Target, the glycosyl transferase from Devosia: MPLPIFYINLASRPDRRDHVERQLDALGLAGTRIEAVTAADCAGIPGSPLNPGELACSRSHQKIWQLMIEQDIAAALILEDDVLLSEQLPAVLDDPNLLAGVDAIQMETRQTSAMVGRLVPSTAVGIGRGRLMSSSMGAAAYVMTKAFAKRLVVHPRADMLSPDMLLFGRPGSLFYQASIFQSVPALAIQLDQTSDGRRGPGRSDLDEHRALFASPETSRREPRWRRASRHWAHHLRLIATFAASGELWGARQYRLPLADDLQRLL
Starting nanobody, numbered sequentially from its first residue: QVQLVESGGGLVQPGGSLRLSCAASRSDLRFNIMGWYRQAPGKERESVASHLGDGTTGYADSVKGRFTISRDNAKNTVYLQMNSLKPEDTAVYYCTTFTLRSGKTSWGQGTQVTVSS

In silico complex, binder last:
């Protein structure tokens, strides 16, 4: 059966829906629209450091995770509506080994560096994936299994971290505890990362909120000694987690590349 | 709308135990996530434990091994067994559920737990 595809879209943004549906149609793919949780839906909810827009984003992803559980959907591709997708994506999704040993696959990059384990090639030419071993921020495109979704919907920090920090960042620390992979090259990028998307019509207040919080650092810097101690703890944990399994063999620091067609849009 | 009613809070000595209960007003919540948050004086509300109807659970690191969440789907009731209680467990404990169809979280009124040395 083809991998189900869900995309998150606000009802007030039919332009974003048209954008993502045109891409999926051009790729020969079909997606199911998931109505986004709004910031208004999250106003007045206590107990989260996330602002209402960030919490709405988190709740929108949780909505899909819970849907996968309720409908017994073994795995899915999850998209936000402001993503630009590579034409190589369908071939990667057709790889019969796509889900082998996988809890999640990060398909996006924000063009930052990440430590990635030895690449396992896809049946799609020039595409591979490796275990994610450091932060690779962004949650605009990823594959996830139902088994992993079950762990996430009961996770104590599901409402405390943005989806990308929870799934693919050090604050969530899930790449130590689960089989989380990074696509190399990445097959997706958000519109605000391209020259056309930065000037594109129809940017929303939610997109502006997301851009304000897309930095790999918070707006306030910690003392250097505290950052250094987390850096050492990260390295020790990385060794403890991956050395015994041999997964550090062939691991490399990558400046995460984009698929060639997406790279040309920068 | 889902109404949630907590019970079982109280005063307990360090090392003691309490069992919290939370009854939901509707019977069609079997696939919803039910759980517990707590808020200590002067602190932000934090997640304590969550239960998906199929038996999957999640716990905050601070309570793992000491607290156990369970659920009776027939009664739409979730329980929090709190053992080896410490003074830092003193808080108001809130029952919650997340409803997929509405996208909203329902909260109970809270029950006070006080661990007094």
């Amino acid at each position: 059966m083809p991998l189900p595809i869900f995309y998150i879209n606000l009802a007030s943004r039919p332009d974003r829906r048209d954008h993502v549906e045109r891409q999926l149609d051009a790729l020969g793919l079909a997606g199911t629209r998931i109505e986004a949780v709004t910031a208004a839906d999250c106003a007045g909810i206590p107990g989260s450091p996330l602002n209402p827009g960030e919490l709405a984003c988190s709740r929108s992803h949780q909505k899909i995770w819970q849907l996968m559980i309720e409908q017994d959907i073994a795995a899915a591709l999850i998209l936000e509506d402001d993503v630009l997708l590579s034409e190589q994506l369908p071939a990667v999704l057709d790889d019969p080994n796509l889900l082998a040993g996988v809890d999640a696959i990060q398909m996006e990059t924000r063009q930052t560096s990440a430590m990635v384990g030895r690449l396992v090639p896809s049946t799609a030419v020039g595409i591979g994936r490796g275990r994610l071993m450091s932060s690779s921020m962004g949650a605009a495109a990823y594959v996830m299994t139902k088994a992993f979704a079950k762990r996430l919907v009961v996770h104590p920090r599901a409402d405390m971290l943005s989806p990308d920090m929870l799934l693919f960042g050090r604050p969530g620390s899930l790449f130590y505890q689960a089989s989380i992979f990074q696509s190399v090259p990445a097959l997706a990028i958000q519109l605000d990362q391209t020259s056309d998307g930065r000037r594109g019509p129809g940017r929303s207040d939610l997109d502006e909120h997301r851009a304000l919080f897309a930095s790999p650092e918070t707006s306030r810097r910690e003392p250097r000694w505290r950052r250094a101690s987390r850096h050492w703890a990260h390295h020790l944990r990385l060794i403890a987690t991956f050395a015994a399994s041999g997964e550090l063999w062939g691991a490399r620091q990558y400046r995460l590349p984009l698929a060639d067609d997406l790279q040309r849009l920068l | 709308q889902v109404q949630l009613v907590e019970s079982g809070g109280g005063l307990v000595q360090p090392g003691g135990s309490l069992r919290l209960s939370c009854a939901a007003s509707r019977s069609d919540l079997r696939f919803n996530i039910m759980g517990w948050y707590r808020q200590a004086p002067g602190k932000e509300r934090e997640s304590v434990a969550s239960h998906l109807g199929d038996g999957t659970t999640g716990y905050a690191d601070s309570v793992k091994g000491r607290f156990t969440i369970s659920r009776d789907n027939a009664k739409n009731t979730v329980y929090l067994q709190m053992n080896s209680l410490k003074p830092e467990d003193t808080a108001v404990y809130y029952c919650t559920t997340f409803t997929l169809r509405s996208g909203k979280t329902s909260w109970g009124q809270g029950t006070q737990v006080t661990v007094s040395s």

Every structure and every binding outcome described here is computed by a model; none has been measured.

## Step 1: F31I + I33L

The starting design is the first reference. Both replacements sit in CDR1 of the binder. F31 rests against the target's E70, and I33 lies against the target's Q66 and V153.

As a variant of the reference, F31I + I33L is predicted to be a stronger binder of the target, and it becomes the new reference. I31 has no lasting contact with the target, while L33 lightly meets Q66, V153 and V154. Elsewhere, the binder's T56 now reaches V154, T105 reaches R59 and W107 reaches I45. One possible reason is that a greasy phenylalanine gains little beside the charged E70, so losing it costs little. The two replacements are not separated.

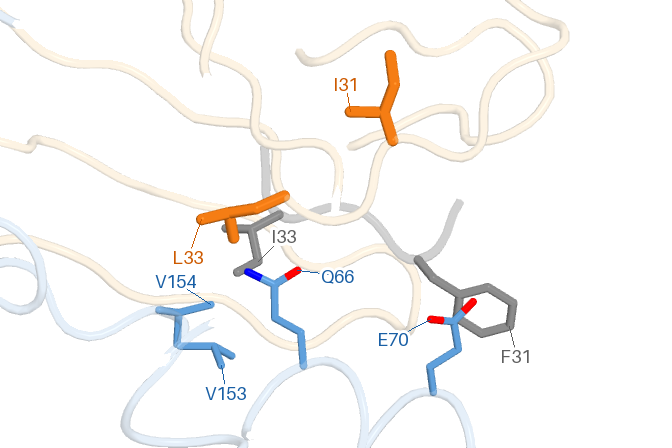
Close-up of F31I and I33L, with the old side chains in gray, the new ones in orange and the target's Q66, E70, V153 and V154 in blue. Only one of the repeated predictions is pictured each time, with dashes for its possible hydrogen bonds; the text counts only contacts that most of the models share.

## Step 2: L33F + G58L

L33, in CDR1, lightly touches the target's Q66, V153 and V154. G58, in CDR2, grazes V154. Both replacements bring in a larger side chain.

The L33F + G58L variant is built from the reference. Toward the target, it is predicted to be by far the weaker binder, so the reference stays as it was. The model finds no reliable placement for this variant, so there are no new contacts to read. The added bulk may not fit around V153 and V154, but whether the fault lies at 33, at 58 or at both remains open.

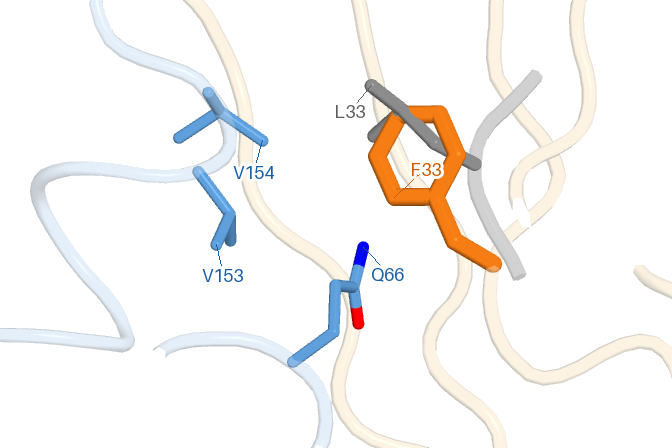
Close-up of L33F, with the target's Q66, V153 and V154.

## Step 3: R30K + G58Y

R30, in CDR1, lies against the target's E70 and forms a salt bridge with it. G58 again has only its slight contact with V154. R30K keeps the positive charge, whereas G58Y puts a large aromatic ring where there was no side chain.

Once R30K + G58Y is introduced, the binder is predicted to become far weaker, and the reference is kept. Again the model cannot place the variant with confidence. Because lysine keeps the charge facing E70, bulk at position 58 is the more likely problem, though this pair does not prove it.

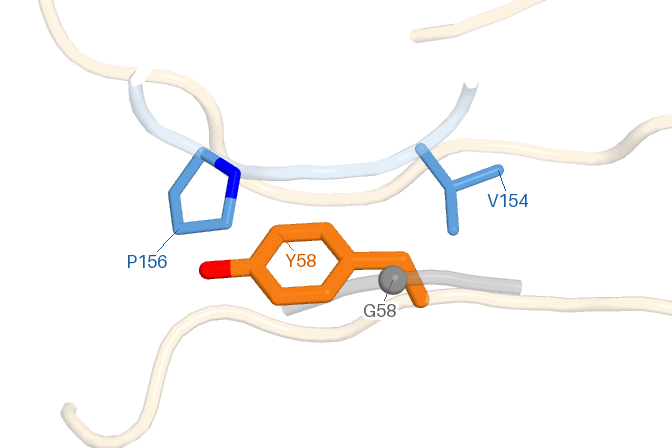
Close-up of G58Y, with the target's V154 and P156.

## Step 4: T56I

T56 is in CDR2, where it packs against the target's K150 and V154. This replacement is made alone, so its effect can be read directly.

So, the T56I variant versus the reference: the variant is predicted to bind tighter, and it becomes the new reference. I56 keeps both neighbors, K150 and V154, while the salt bridge between the binder's D54 and K150 disappears. The likely reason is that isoleucine offers more nonpolar surface than threonine, which suits V154 and the carbon chain of K150, and that this outweighs the lost salt bridge.

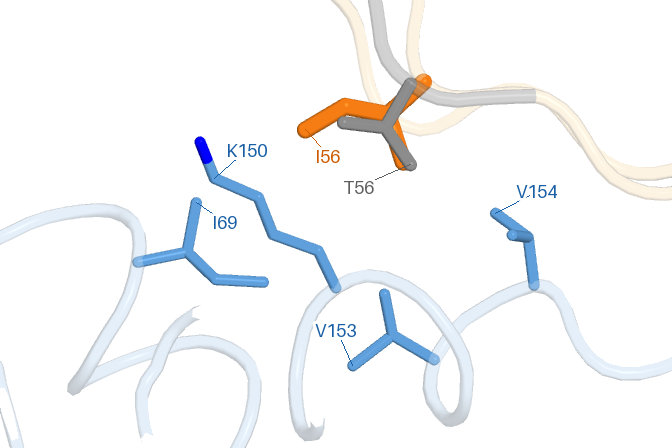
Close-up of T56I, with the target's I69, K150, V153 and V154.

## Step 5: I31K + L100Y

I31, in CDR1, has no steady contact with the target. L100, in CDR3, packs against the target's K63, Q66 and L67.

The predicted affinity conferred by I31K + L100Y exceeds that of the reference, so both replacements are carried forward. Y100 keeps its three neighbors, adds contact with E70 and hydrogen-bonds to it. K31 comes lightly against E70, and the binder's R101 now forms a salt bridge with the same residue. Polar and positively charged groups plausibly suit the acidic E70 better than the two greasy side chains did. The share of each replacement is unknown.

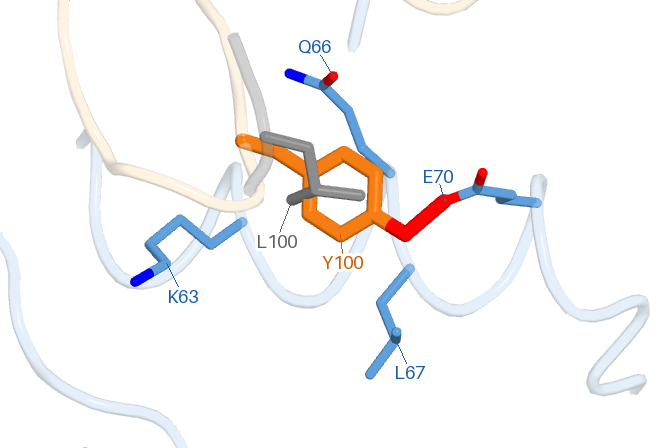
Close-up of L100Y, with the target's K63, Q66, L67 and E70.

## Step 6: Y59W + Y100D + R101L

Y59, in CDR2, brushes the target's P156. In CDR3, Y100 packs against K63, Q66, L67 and E70 and hydrogen-bonds to E70, while R101 holds its salt bridge with E70.

As a variant of the reference, Y59W + Y100D + R101L is predicted to be a much weaker binder of the target, and the reference stands. No trustworthy pose emerges. Y100D would set a negative charge close to the negative E70, a likely source of repulsion, but three replacements made together cannot be told apart.

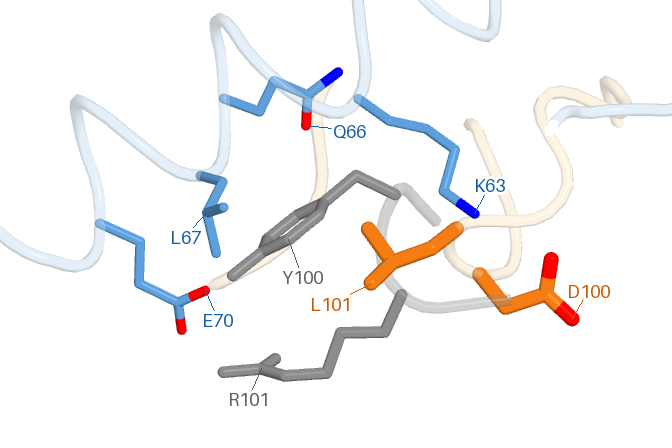
Close-up of Y100D and R101L, laid onto the earlier design's pose, with the target's K63, Q66, L67 and E70.

## Step 7: L29I + G53S + T99N

These replacements fall in CDR1, CDR2 and CDR3 respectively. None of the three original residues has a steady contact with the target.

The L29I + G53S + T99N variant is built from the reference. Toward the target, it is predicted to be the stronger binder, and it becomes the new reference. I29, S53 and N99 make no steady contact either, so the contacts do not explain the gain, and no single replacement can be credited with it.

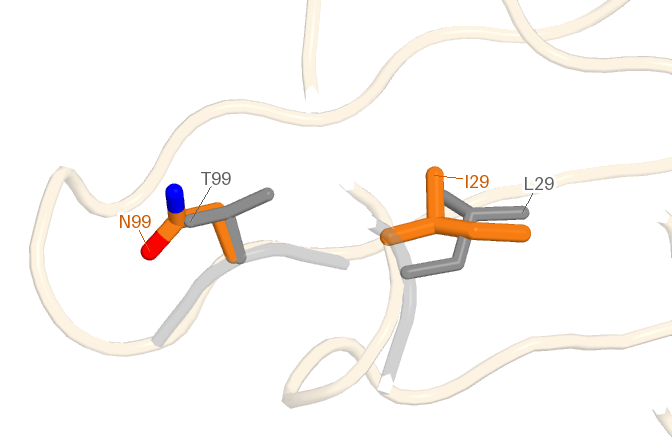
Close-up of L29I and T99N, with no target residue close enough to be drawn.

## Step 8: S50D + L52Y

Both positions are in CDR2. S50 packs against the target's V154, and L52 against its Q66 and I69.

Once S50D + L52Y is introduced, the binder is predicted to become far weaker, and the reference is unchanged. The model gives no dependable arrangement for the variant. A charged aspartate is a poor match for the nonpolar V154, which may contribute, but the effect of L52Y is not isolated.

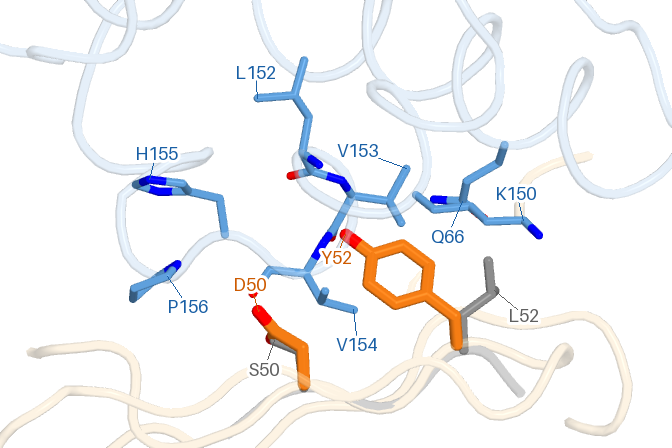
Close-up of S50D and L52Y, laid onto the earlier design's pose, with the target's Q66, K150, L152, V153, V154, H155 and P156.

## Step 9: S50P + T57L + T105V

S50 packs against the target's V154, and T57, also in CDR2, touches it lightly. T105, in CDR3, packs against I45 and hydrogen-bonds to R59.

So, the S50P + T57L + T105V variant versus the reference: the variant is predicted to bind far more weakly, and the reference remains. With no settled pose, the contacts cannot say which of the three replacements does the damage.

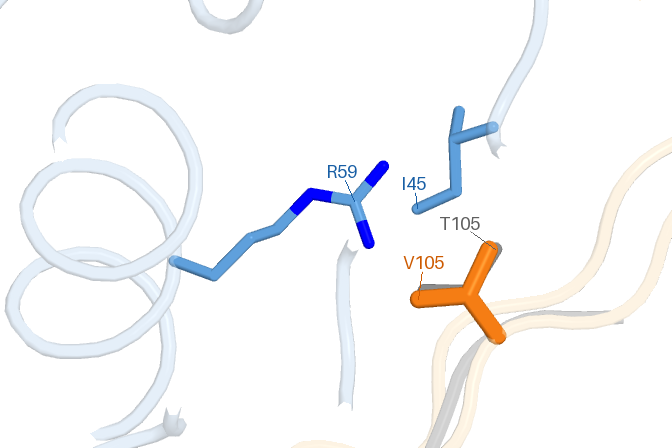
Close-up of T105V, laid onto the earlier design's pose, with the target's I45 and R59.

## Step 10: R101L + T105I

Both residues are in CDR3. R101 forms a salt bridge with the target's E70. T105 packs against I45 and hydrogen-bonds to R59.

The predicted affinity conferred by R101L + T105I roughly equals that of the reference, which is therefore kept. L101 only skims K63, while I105 packs against I45 and R59. The hydrogen bond from Y100 to E70 is also lost. In exchange, the binder's F98 packs against Q62, and R45 gains a backbone-to-backbone hydrogen bond with G47. Added nonpolar contact at 105 may offset the lost polar links.

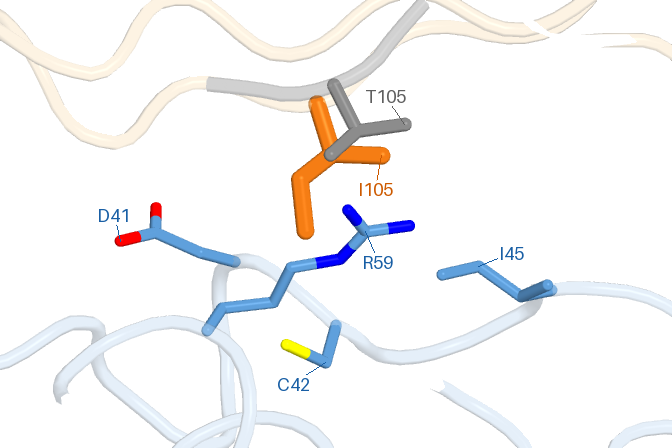
Close-up of T105I, with the target's D41, C42, I45 and R59.

## Step 11: K31P + Y100P

In the current reference, K31 forms a salt bridge with the target's E70. Y100 packs against K63, Q66, L67 and E70 and hydrogen-bonds to E70.

As a variant of the reference, K31P + Y100P is predicted to be a far weaker binder of the target, and it is not carried forward. P31 has no steady contact, and P100 keeps only Q66. The likely reason is that proline supplies neither the positive charge of lysine nor the broad, polar-tipped ring of tyrosine, so E70 loses both partners at once.

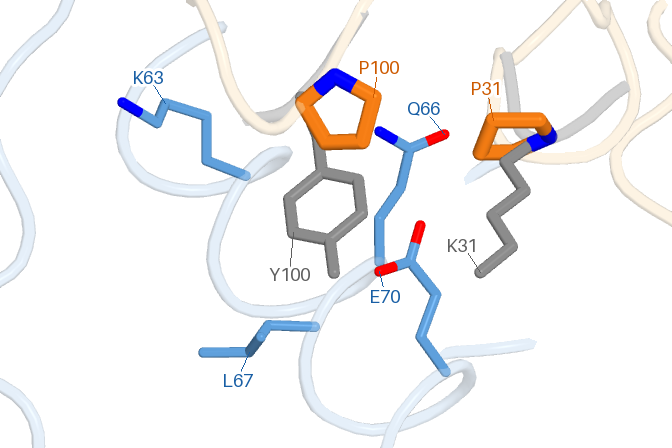
Close-up of K31P and Y100P, with the target's K63, Q66, L67 and E70.

## Step 12: Y59F + G103P

Y59, in CDR2, brushes the target's P156. G103, in CDR3, lightly touches V37 and D41.

The Y59F + G103P variant is built from the reference. Toward the target, it is predicted to be the weaker binder, so the reference stays. F59 keeps the same slight contact, and P103 packs against V37. F98 gains contact with Q66, and the backbone of Y100 hydrogen-bonds to Q66. However, the binder's K104 loses its salt bridge with D41, and W107 loses G44. The lost charge pairing is a plausible cause.

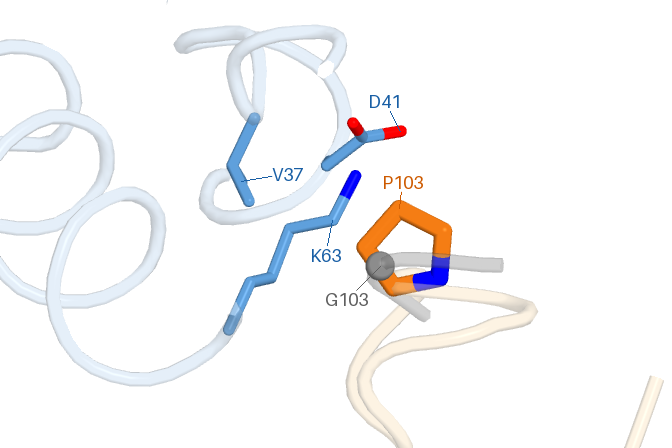
Close-up of G103P, with the target's V37, D41 and K63.

## Step 13: L33A + R101Q

L33, in CDR1, makes light contact with the target's Q62, Q66, V153 and V154. R101, in CDR3, forms a salt bridge with E70.

Once L33A + R101Q is introduced, the binder is predicted to become much weaker, and the reference holds. No confident placement is found. Alanine offers far less nonpolar surface to V153 and V154 than leucine does, which may matter here, though R101Q also removes a charge.

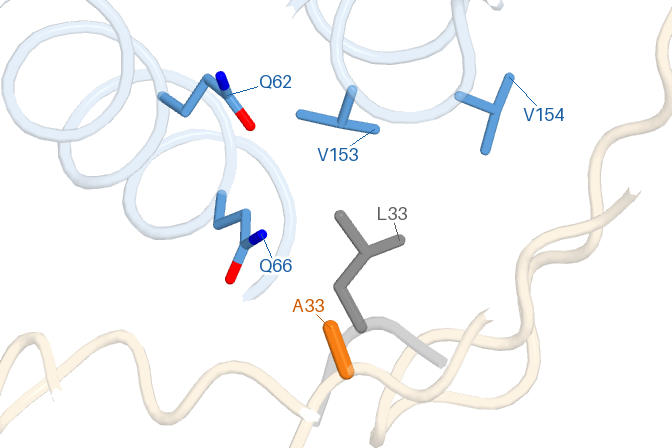
Close-up of L33A, with the target's Q62, Q66, V153 and V154.

## Step 14: H51F + Y100T

H51, in CDR2, lightly touches the target's V154. Y100 has its contacts with K63, Q66, L67 and E70, and its hydrogen bond to E70.

So, the H51F + Y100T variant versus the reference: the variant is predicted to bind far more weakly, and the reference is retained. F51 still touches V154 lightly. T100 reaches only K63 and Q66, hydrogen-bonding to Q66. The backbone of K31 also hydrogen-bonds to Q66, but its salt bridge with E70 is gone. Threonine is probably too small to cover what tyrosine covers.

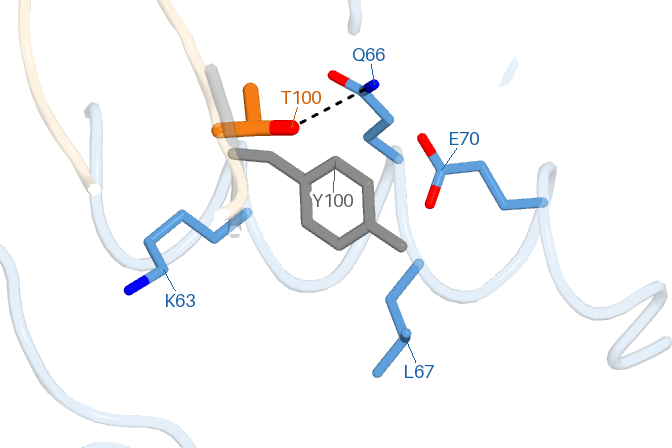
Close-up of Y100T, with the target's K63, Q66, L67 and E70.

## Step 15: S50D + G103R + K104I

S50 packs against the target's V154. G103 lightly touches V37 and D41, and K104 forms a salt bridge with D41.

The predicted affinity conferred by S50D + G103R + K104I trails that of the reference by a wide margin, so the reference is unchanged. The variant has no reliable pose. K104I removes the positive charge that pairs with D41, a likely but unisolated cost.

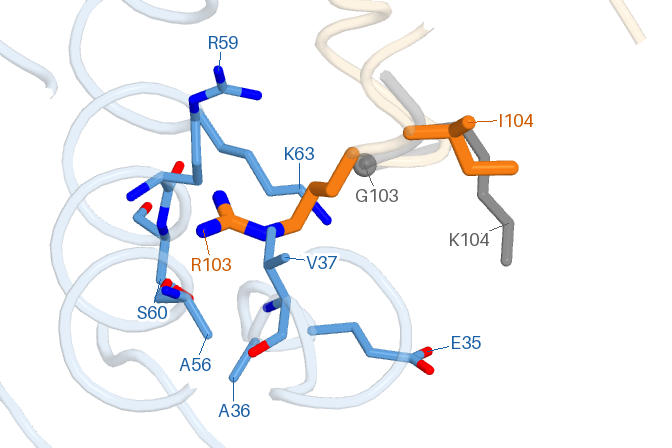
Close-up of G103R and K104I, laid onto the earlier design's pose, with the target's E35, A36, V37, A56, R59, S60 and K63.

## The best design

The overall best is the variant from step 7. It differs from the starting design by L29I, F31K, I33L, G53S, T56I, T99N and L100Y, and is predicted to bind far more strongly.

Final nanobody: QVQLVESGGGLVQPGGSLRLSCAASRSDIRKNLMGWYRQAPGKERESVASHLSDGITGYADSVKGRFTISRDNAKNTVYLQMNSLKPEDTAVYYCTTFNYRSGKTSWGQGTQVTVSS

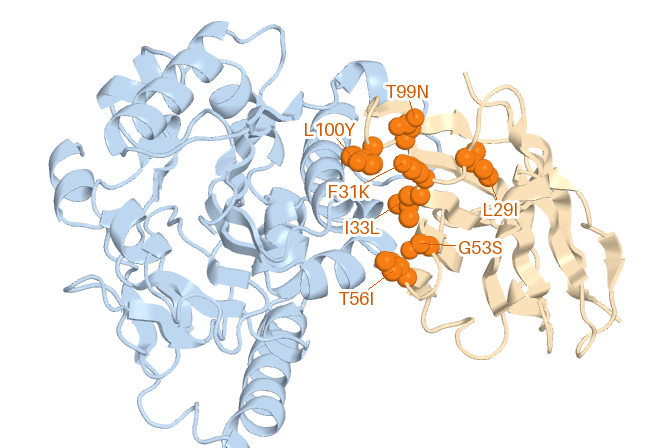
The whole final complex, with the target in pale blue, the binder in pale orange and the side chains that differ from the start as orange spheres.

## What this target wants from a binder

The predictions favor positive and polar groups around the target's E70. K31 and R101 form salt bridges with it, and Y100 combines a hydrogen bond with broad packing over K63, Q66 and L67. Aspartate, proline and threonine at 100 all appear in much weaker variants, though always beside other replacements. R101 looks less essential, since R101L with T105I costs nothing overall.

Near V153 and V154, the predictions favor fitted nonpolar side chains. I56 is the clearest case, having been tested alone. Leucine suits position 33, while phenylalanine and alanine there both occur in failing combinations. Small residues seem best at 50 and 58: aspartate or proline at 50, and leucine or tyrosine at 58, appear only in much weaker variants, none tested alone.

At the other edge, K104 is best kept as a positive partner for D41. Position 105 seems to tolerate threonine or isoleucine against I45 and R59. Finally, the gain from 29, 53 and 99 shows that residues without target contacts can still matter in the predictions, for reasons the contacts do not reveal.